# Fitting a Helical Minibinder to a Phosphatase Surface

A largely nonpolar patch on a protein poses a problem of shape. Its side chains offer few hydrogen bonds, so a partner must cover them closely enough to exclude water without crowding them. The patch considered here belonged to a dual specificity protein phosphatase family protein from a Poribacteria bacterium. All structures and outcomes below were computed, and none was measured.

Target sequence: MDFITDHVAIGSRYDAQNLAELHRRGIGAVLNVAWDLDIAYAATGALVHPVEYHKVGLIDADGNEPTTLLAAVLMLYQLRARHERTLVHCHAGISRSTTVVTLYLSGHEGIPFSDALHRVQDKRPIVSPHPALVRLARGIGDWTTAIPLE

Starting binder, 93 residues: DDDDDDDEDDKAMYKGIKFLAKVLKRLHERFKEKSKKKKFSKEEAKEVAKYNKEFEEAAKKFDEAEDDEEEAKQVDKMQTIILDLLMIAMKAR

Folding the sequences together gives this model.
Amino acid sequence: MDFITDHVAIGSRYDAQNLAELHRRGIGAVLNVAWDLDIAYAATGALVHPVEYHKVGLIDADGNEPTTLLAAVLMLYQLRARHERTLVHCHAGISRSTTVVTLYLSGHEGIPFSDALHRVQDKRPIVSPHPALVRLARGIGDWTTAIPLE
Amino acid sequence: DDDDDDDEDDKAMYKGIKFLAKVLKRLHERFKEKSKKKKFSKEEAKEVAKYNKEFEEAAKKFDEAEDDEEEAKQVDKMQTIILDLLMIAMKAR
Repeated sequence: MDFITDHVAIGSRYDAQNLAELHRRGIGAVLNVAWDLDIAYAATGALVHPVEYHKVGLIDADGNEPTTLLAAVLMLYQLRARHERTLVHCHAGISRSTTVVTLYLSGHEGIPFSDALHRVQDKRPIVSPHPALVRLARGIGDWTTAIPLE
Repeated sequence: DDDDDDDEDDKAMYKGIKFLAKVLKRLHERFKEKSKKKKFSKEEAKEVAKYNKEFEEAAKKFDEAEDDEEEAKQVDKMQTIILDLLMIAMKAR
């Protein structure tokens, strides 16, 4: 997994499954943005201090509702508010999680989506978001270019 | 839960809730600005006006809230309204 900021990381399904590594890295929250993927922490029966886990599932193609993508970004704001570090993941940490974190960073930093994507690419060179997700994210950004600066 | 409890995690969480509220208020202001240039149907304009009013009421209750649970409740309402407004705006394209 790679930290895009001090507070937000992108990773794969395997990063999300590795509770020991999540705890070692200080990650208290996990956001799954892959529609076709579930992570089960469940079966131990004795999760004393589980990660806070949420799913807002995206399709790695055209066909996502704009509200689903924005909901994922707003969930990331909420998890950041509750935890020092959050992992955002999909299957490989390449497309869907990249799209969500890029749109988050664009809004949070008040910078163009392309500039935010370059920052994500600098930290995680393998990222390559699906063009349909990029178009959706840019469309949302036209309505939601928020700068939560203080 | 004790108001004398000086837990830094709790303070960070409630700072984060106030931060999220600022984000949502900014998104709402941006939405209102962009809405002035958008042609909505009569039904869409009615829904937008209703949601704008509901957002402003929730934001006022957030600002007037005396405890963190009420703040969290109003932020949740504000977020739901923003999602509804976005859906209307993007479907009207």

The binder met the target mainly through its first and third helices. Mutations always refer to the binder, and each candidate was compared with the parent sequence, the best design up to that point.

Candidate 1. Lys22→His changed a first-helix residue with no steady target contact, and Ile82→Val shortened a third-helix residue that grazed target Leu70. The candidate came out behind in the prediction. His22 found no partner and Val82 still grazed Leu70, so the contacts left the decline unexplained.

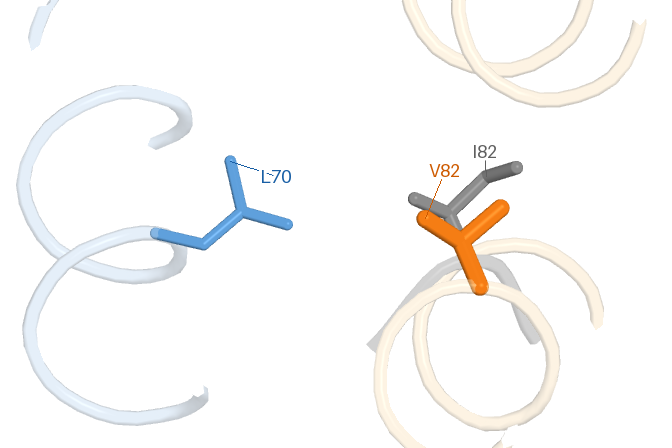
Ile82→Val is shown beside target Leu70, with the old side chain gray, the new one orange and target residues blue. These views use one predicted model apiece and draw its polar contacts as dashes; some don't hold up in repeat predictions, and the text doesn't count them.

Candidate 2. Lys38→Leu altered a loop residue resting on target Trp143, while Leu83→Phe enlarged a third-helix residue lying against target Leu70. The prediction was essentially unchanged. Leu38 stayed on Trp143, and Phe83 spread across target Thr67, Leu70, Ala71 and Leu74. However, binder Leu86 and Met90 lost some of their packing, which may have cancelled any gain.

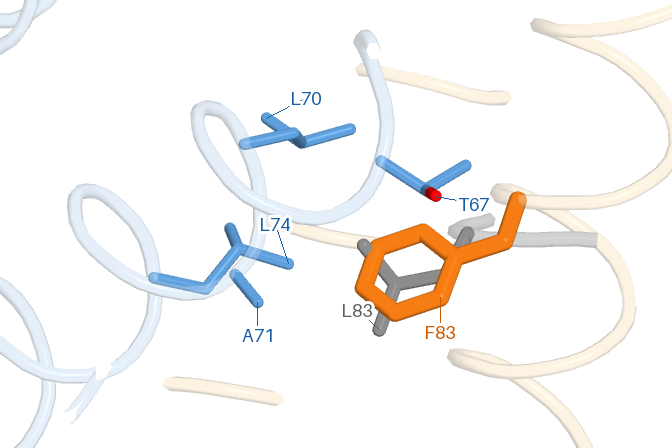
Leu83→Phe is shown with target Thr67, Leu70, Ala71 and Leu74.

Candidate 3. Leu20→Phe and Leu27→Phe placed rings on the first helix, where the leucines had touched target Gln78 and Thr144, respectively. This pair came out far ahead in the prediction and became the parent sequence. Both rings lay against target Leu74 and Tyr77, Phe20 kept the Gln78 contact, and binder Arg30 reached target Thr145. Broad aromatic faces probably covered this nonpolar stretch more completely, although the two contributions could not be separated.

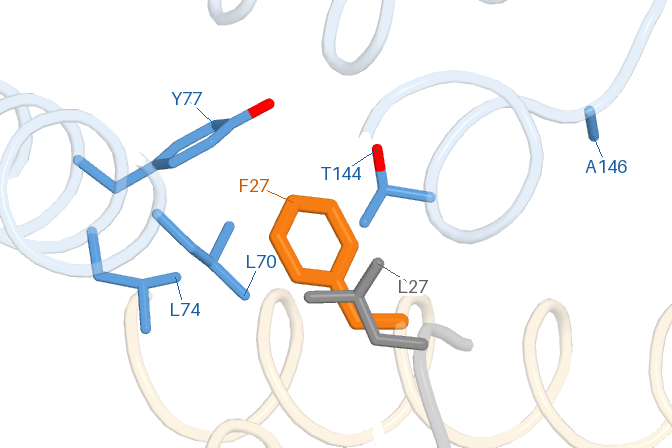
Leu27→Phe is shown with target Leu70, Leu74, Tyr77, Thr144 and Ala146.

Candidate 4. Phe19→Tyr and Ala89→Ser each added a hydroxyl, the first to a ring touching target Tyr77 and Ala81, the second to a methyl group against target Trp143. Candidate and parent finished about level, and the parent was kept. Both residues retained their partners, though binder Met87 left target Thr67. The hydroxyls were apparently tolerated without adding anything useful.

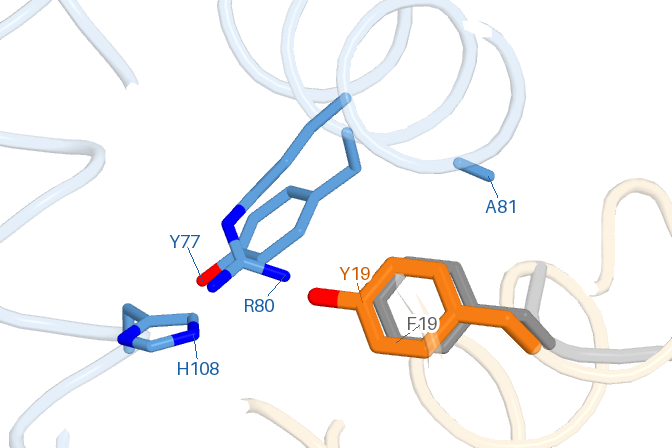
Phe19→Tyr is shown with target Tyr77, Arg80, Ala81 and His108.

Candidate 5. Phe20→Leu removed the ring spanning target Leu74, Tyr77 and Gln78, and Arg26→Tyr replaced a residue that brushed target Gly107 and His108. The prediction put this candidate far behind. Tyr26 found target Ala146, but Leu20 no longer reached Tyr77. Poorer coverage of that tyrosine was a plausible cause, though Tyr26 may have contributed.

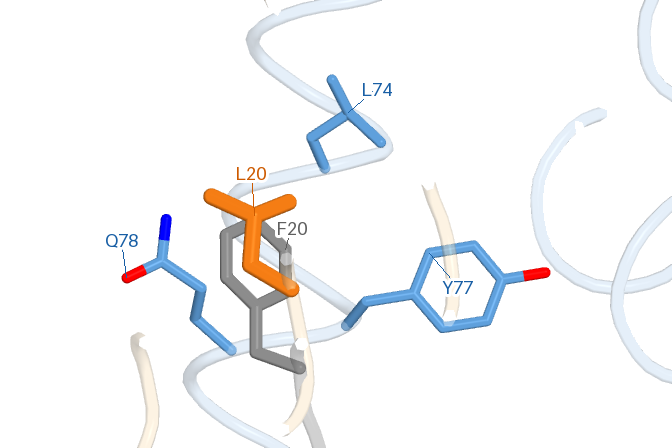
Phe20→Leu is shown with target Leu74, Tyr77 and Gln78.

Candidate 6. Leu24→Asp changed a contact with target Leu74, and Leu86→Pro changed one with target Pro66, Leu70, Ile140 and Trp143. The result fell far behind the parent, and the complex could not be modelled reliably. Either mutation might have sufficed: burying a carboxylate against leucine is costly, and proline lacks the amide hydrogen needed within a helix.

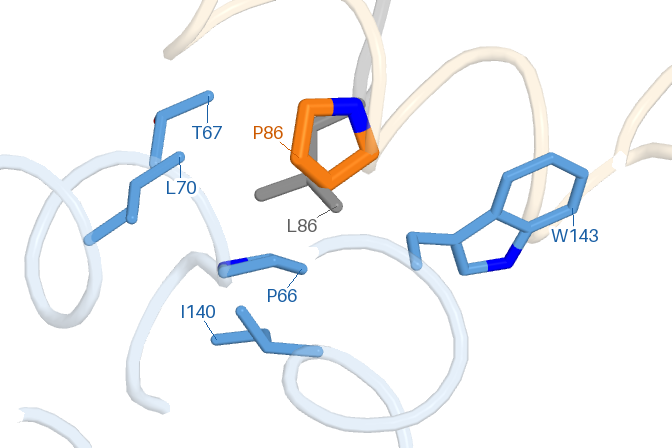
Leu86→Pro is overlaid on the parent's pose, with target Pro66, Thr67, Leu70, Ile140 and Trp143.

Candidate 7. Lys15→Leu and Lys34→Tyr replaced two first-helix lysines, one skimming target Ala81 and the other lying on target Trp143. In the prediction, the pair came out far behind. Leu15 packed against target Arg80 and Ala81, and Tyr34 stayed on Trp143. Yet binder Lys38 and Ala89 lost that tryptophan, and Met90 lost target Ile140, suggesting that the rigid ring disturbed the surrounding packing.

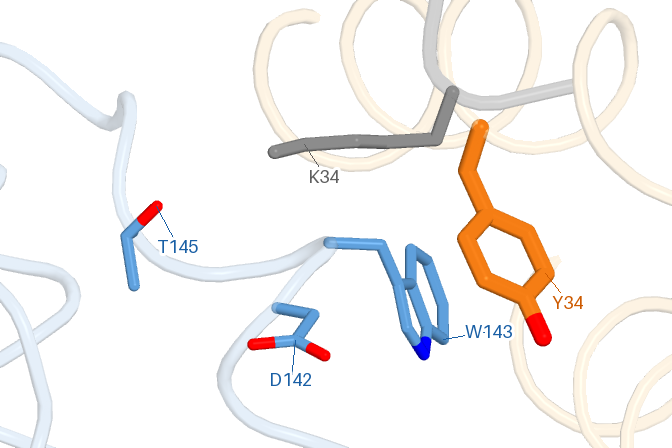
Lys34→Tyr is shown with target Asp142, Trp143 and Thr145.

Candidate 8. Gly16→Ala added a methyl group where the glycine backbone had hydrogen-bonded to the backbone of target Ala81, and Lys34→Arg changed the residue on target Trp143. The candidate came out ahead and was adopted as the parent sequence. Ala16 packed against Ala81, while Arg34 touched both Trp143 and target Asp142. Alanine may have steadied the helix, and arginine's flat, positive tip may have suited an indole beside an acid. Neither was tested alone.

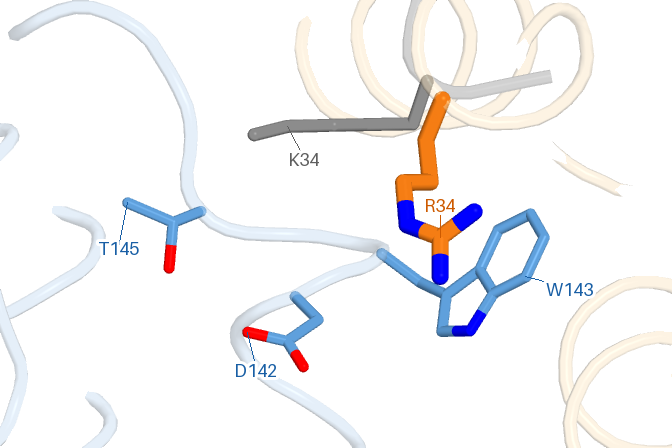
Lys34→Arg is shown with target Asp142, Trp143 and Thr145.

Candidate 9. Val23→Phe enlarged a residue on target Tyr77. Arg30→Lys replaced one that packed against target Thr144 and Thr145 and hydrogen-bonded to the latter's backbone. Together they left the design far behind in the prediction. Phe23 touched target Leu74 and Tyr77, but binder Leu24 and Phe27 lost those respective contacts. Lys30 made only glancing contacts and no such hydrogen bond. Crowding and the missing bond were both plausible causes.

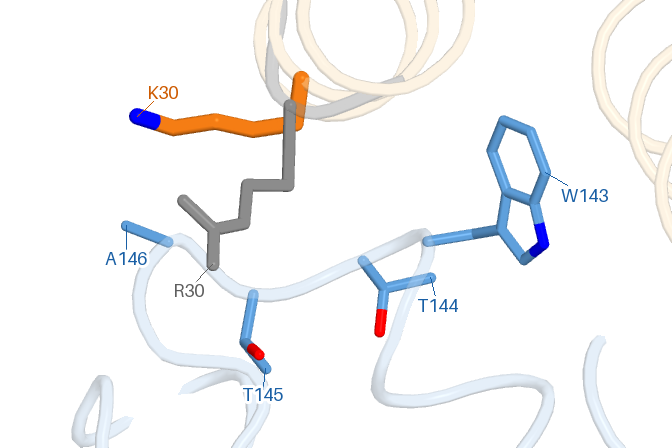
Arg30→Lys is shown with target Trp143, Thr144, Thr145 and Ala146.

Candidate 10. Phe20→Gln and Val23→Ala altered two residues covering target Tyr77, with Phe20 also touching Leu74 and Gln78. This candidate trailed the parent by a wide margin. Gln20 only skimmed Gln78, and Ala23 had no steady contact. The loss of nonpolar cover over the target helix was the likely reason.

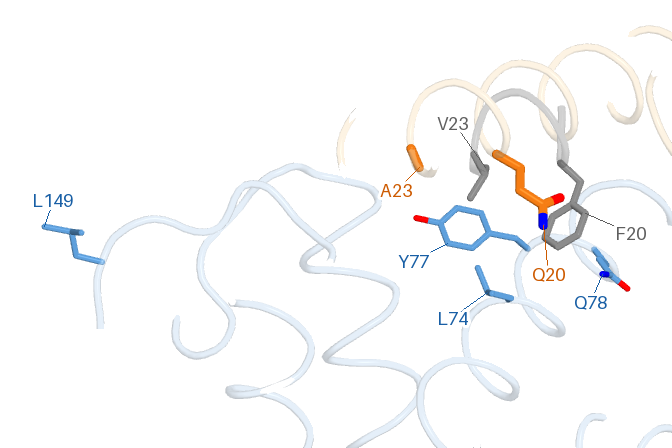
Phe20→Gln and Val23→Ala are shown with target Leu74, Tyr77, Gln78 and Leu149.

Candidate 11. Lys25→Leu changed a residue with no steady target contact, alongside Ile82→Val at the fringe of target Leu70. The prediction hardly moved, and the parent stood. Neither position changed its contacts, although binder Leu83 gained target Ala71. Valine thus seemed tolerable, hinting that His22 had caused the decline in candidate 1, albeit in a different parent.

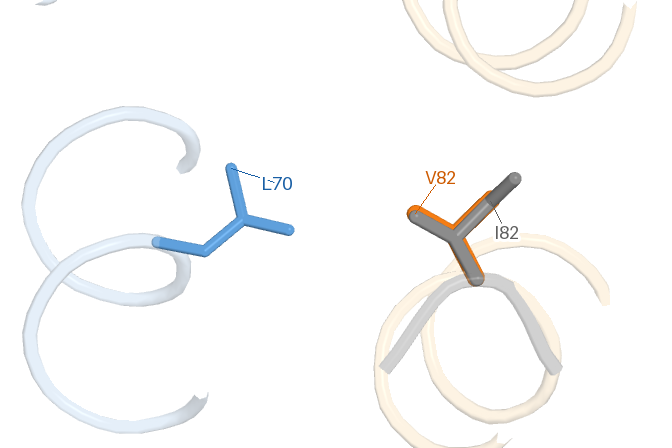
Ile82→Val is shown beside target Leu70.

Candidate 12. Val23→Ala trimmed the contact with target Tyr77, and Arg30→Gln removed the charge beside target Thr144 and Thr145. The design came out behind. Ala23 still touched Tyr77, and Gln30 kept both threonines and the backbone hydrogen bond while adding target Ala146. The contacts gave no clear explanation, though alanine presumably buried less surface than valine.

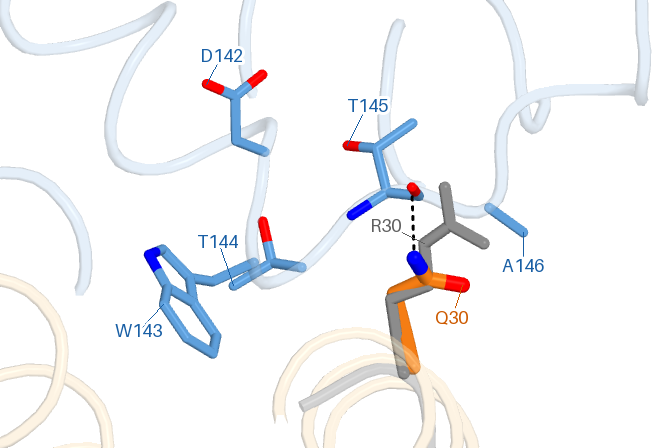
Arg30→Gln is shown with target Asp142, Trp143, Thr144, Thr145 and Ala146.

Candidate 13. Leu83→His changed the residue on target Thr67 and Leu70, and Leu86→Ile rebranched the one among target Pro66, Leu70, Ile140 and Trp143. The prediction placed the pair far behind. His83 merely brushed target Glu65 and Thr67, Ile86 kept only Pro66, and binder Leu24 lost target Leu74. A polar ring and branching near the backbone probably fitted this hydrophobic surface poorly.

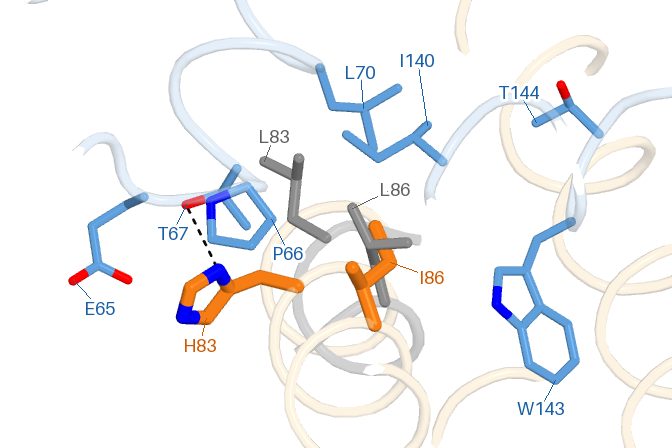
Leu83→His and Leu86→Ile are shown with target Glu65, Pro66, Thr67, Leu70, Ile140, Trp143 and Thr144.

Candidate 14. Phe20→Trp enlarged the ring on target Leu74, Tyr77 and Gln78, while Leu83→Met changed the contact with target Thr67 and Leu70. The candidate finished far behind. Met83 kept its partners and added target Ala71, whereas Trp20 retained only Gln78. The indole may have been too large to sit where phenylalanine had.

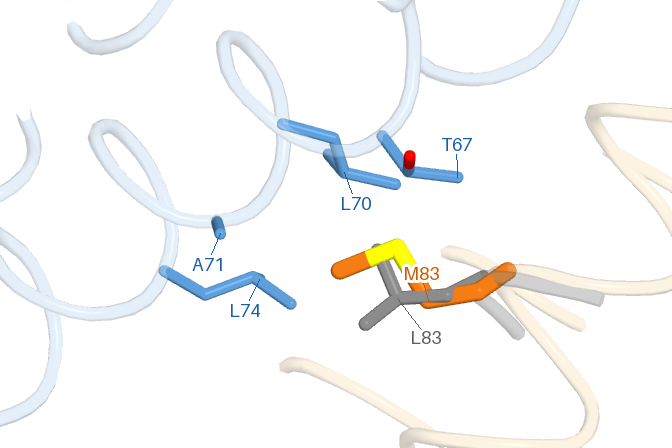
Leu83→Met is shown with target Thr67, Leu70, Ala71 and Leu74.

Candidate 15. Phe20→Met put a flexible chain in place of the ring on target Leu74, Tyr77 and Gln78, and Leu83→Val shortened the residue on target Thr67 and Leu70. Relative to the parent, this came out far behind. Val83 kept its partners, but Met20 and binder Leu24 both lost Leu74, and binder Leu86 lost target Pro66. Packing seemed to have loosened along both helices.

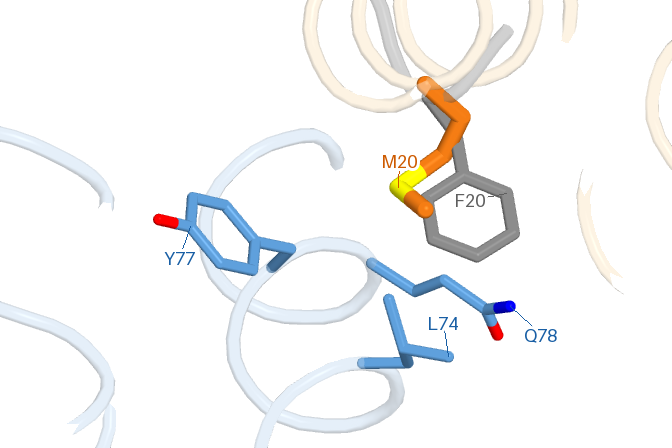
Phe20→Met is shown with target Leu74, Tyr77 and Gln78.

Candidate 16. Phe20→Leu shrank the residue on target Leu74, Tyr77 and Gln78, and Arg34→Tyr replaced the one on target Asp142 and Trp143. The design came out far behind in the prediction. Leu20 held only Gln78. Tyr34 kept both partners and binder Ile82 gained Trp143, but binder Lys38 and Ala89 lost it, as in candidate 7. Both mutations probably weakened the fit.

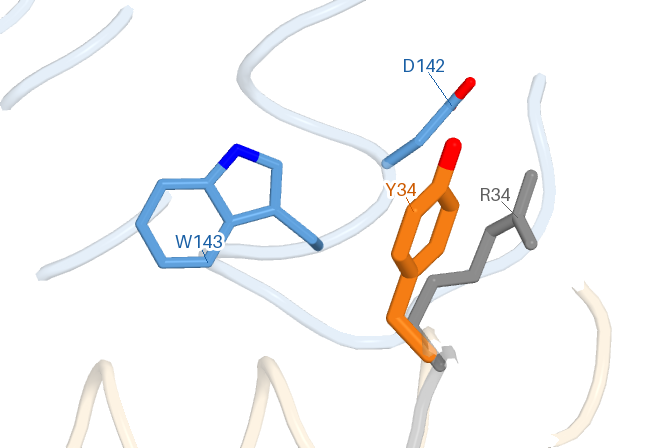
Arg34→Tyr is shown with target Asp142 and Trp143.

The best design was candidate 8, carrying Gly16→Ala, Leu20→Phe, Leu27→Phe and Lys34→Arg. It came out far ahead of the starting binder, with a confidently predicted interface.

Final binder: DDDDDDDEDDKAMYKAIKFFAKVLKRFHERFKERSKKKKFSKEEAKEVAKYNKEFEEAAKKFDEAEDDEEEAKQVDKMQTIILDLLMIAMKAR

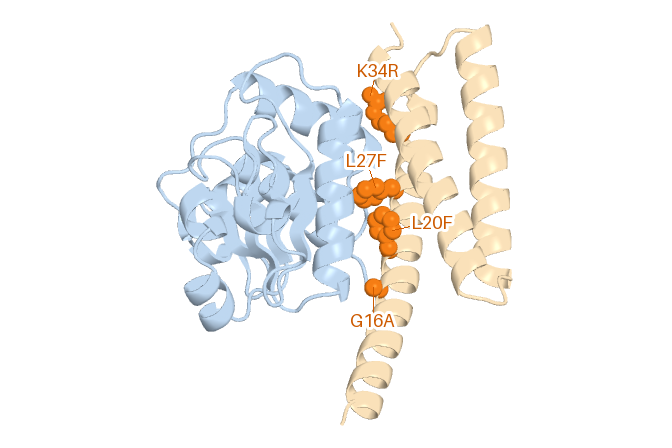
The final complex is shown with the target pale blue, the binder pale orange and the side chains that differ from the start as orange spheres.

Because mutations came in pairs, preferences at single positions remained inferences. The predictions favored close nonpolar coverage of target Leu74 and Tyr77 by binder Phe20 and Phe27, supported by Val23 and Leu24. On the third helix they favored Leu86 among target Pro66, Leu70, Ile140 and Trp143, with a hydrophobic residue, leucine or phenylalanine, at 83. At the margins they favored binder Ala16 against target Ala81, Arg30 at the backbone of target Thr145, and Arg34 beside target Asp142 and Trp143.

Every candidate that replaced Phe20 fell far behind, whether the substitute was smaller, larger or polar. The predictions also disfavored candidates with alanine or phenylalanine at binder position 23, aspartate at 24, lysine or glutamine at 30, tyrosine at 34, histidine at 83, and proline or isoleucine at 86. Overall, they favored side chains that filled the available space without displacing their neighbors.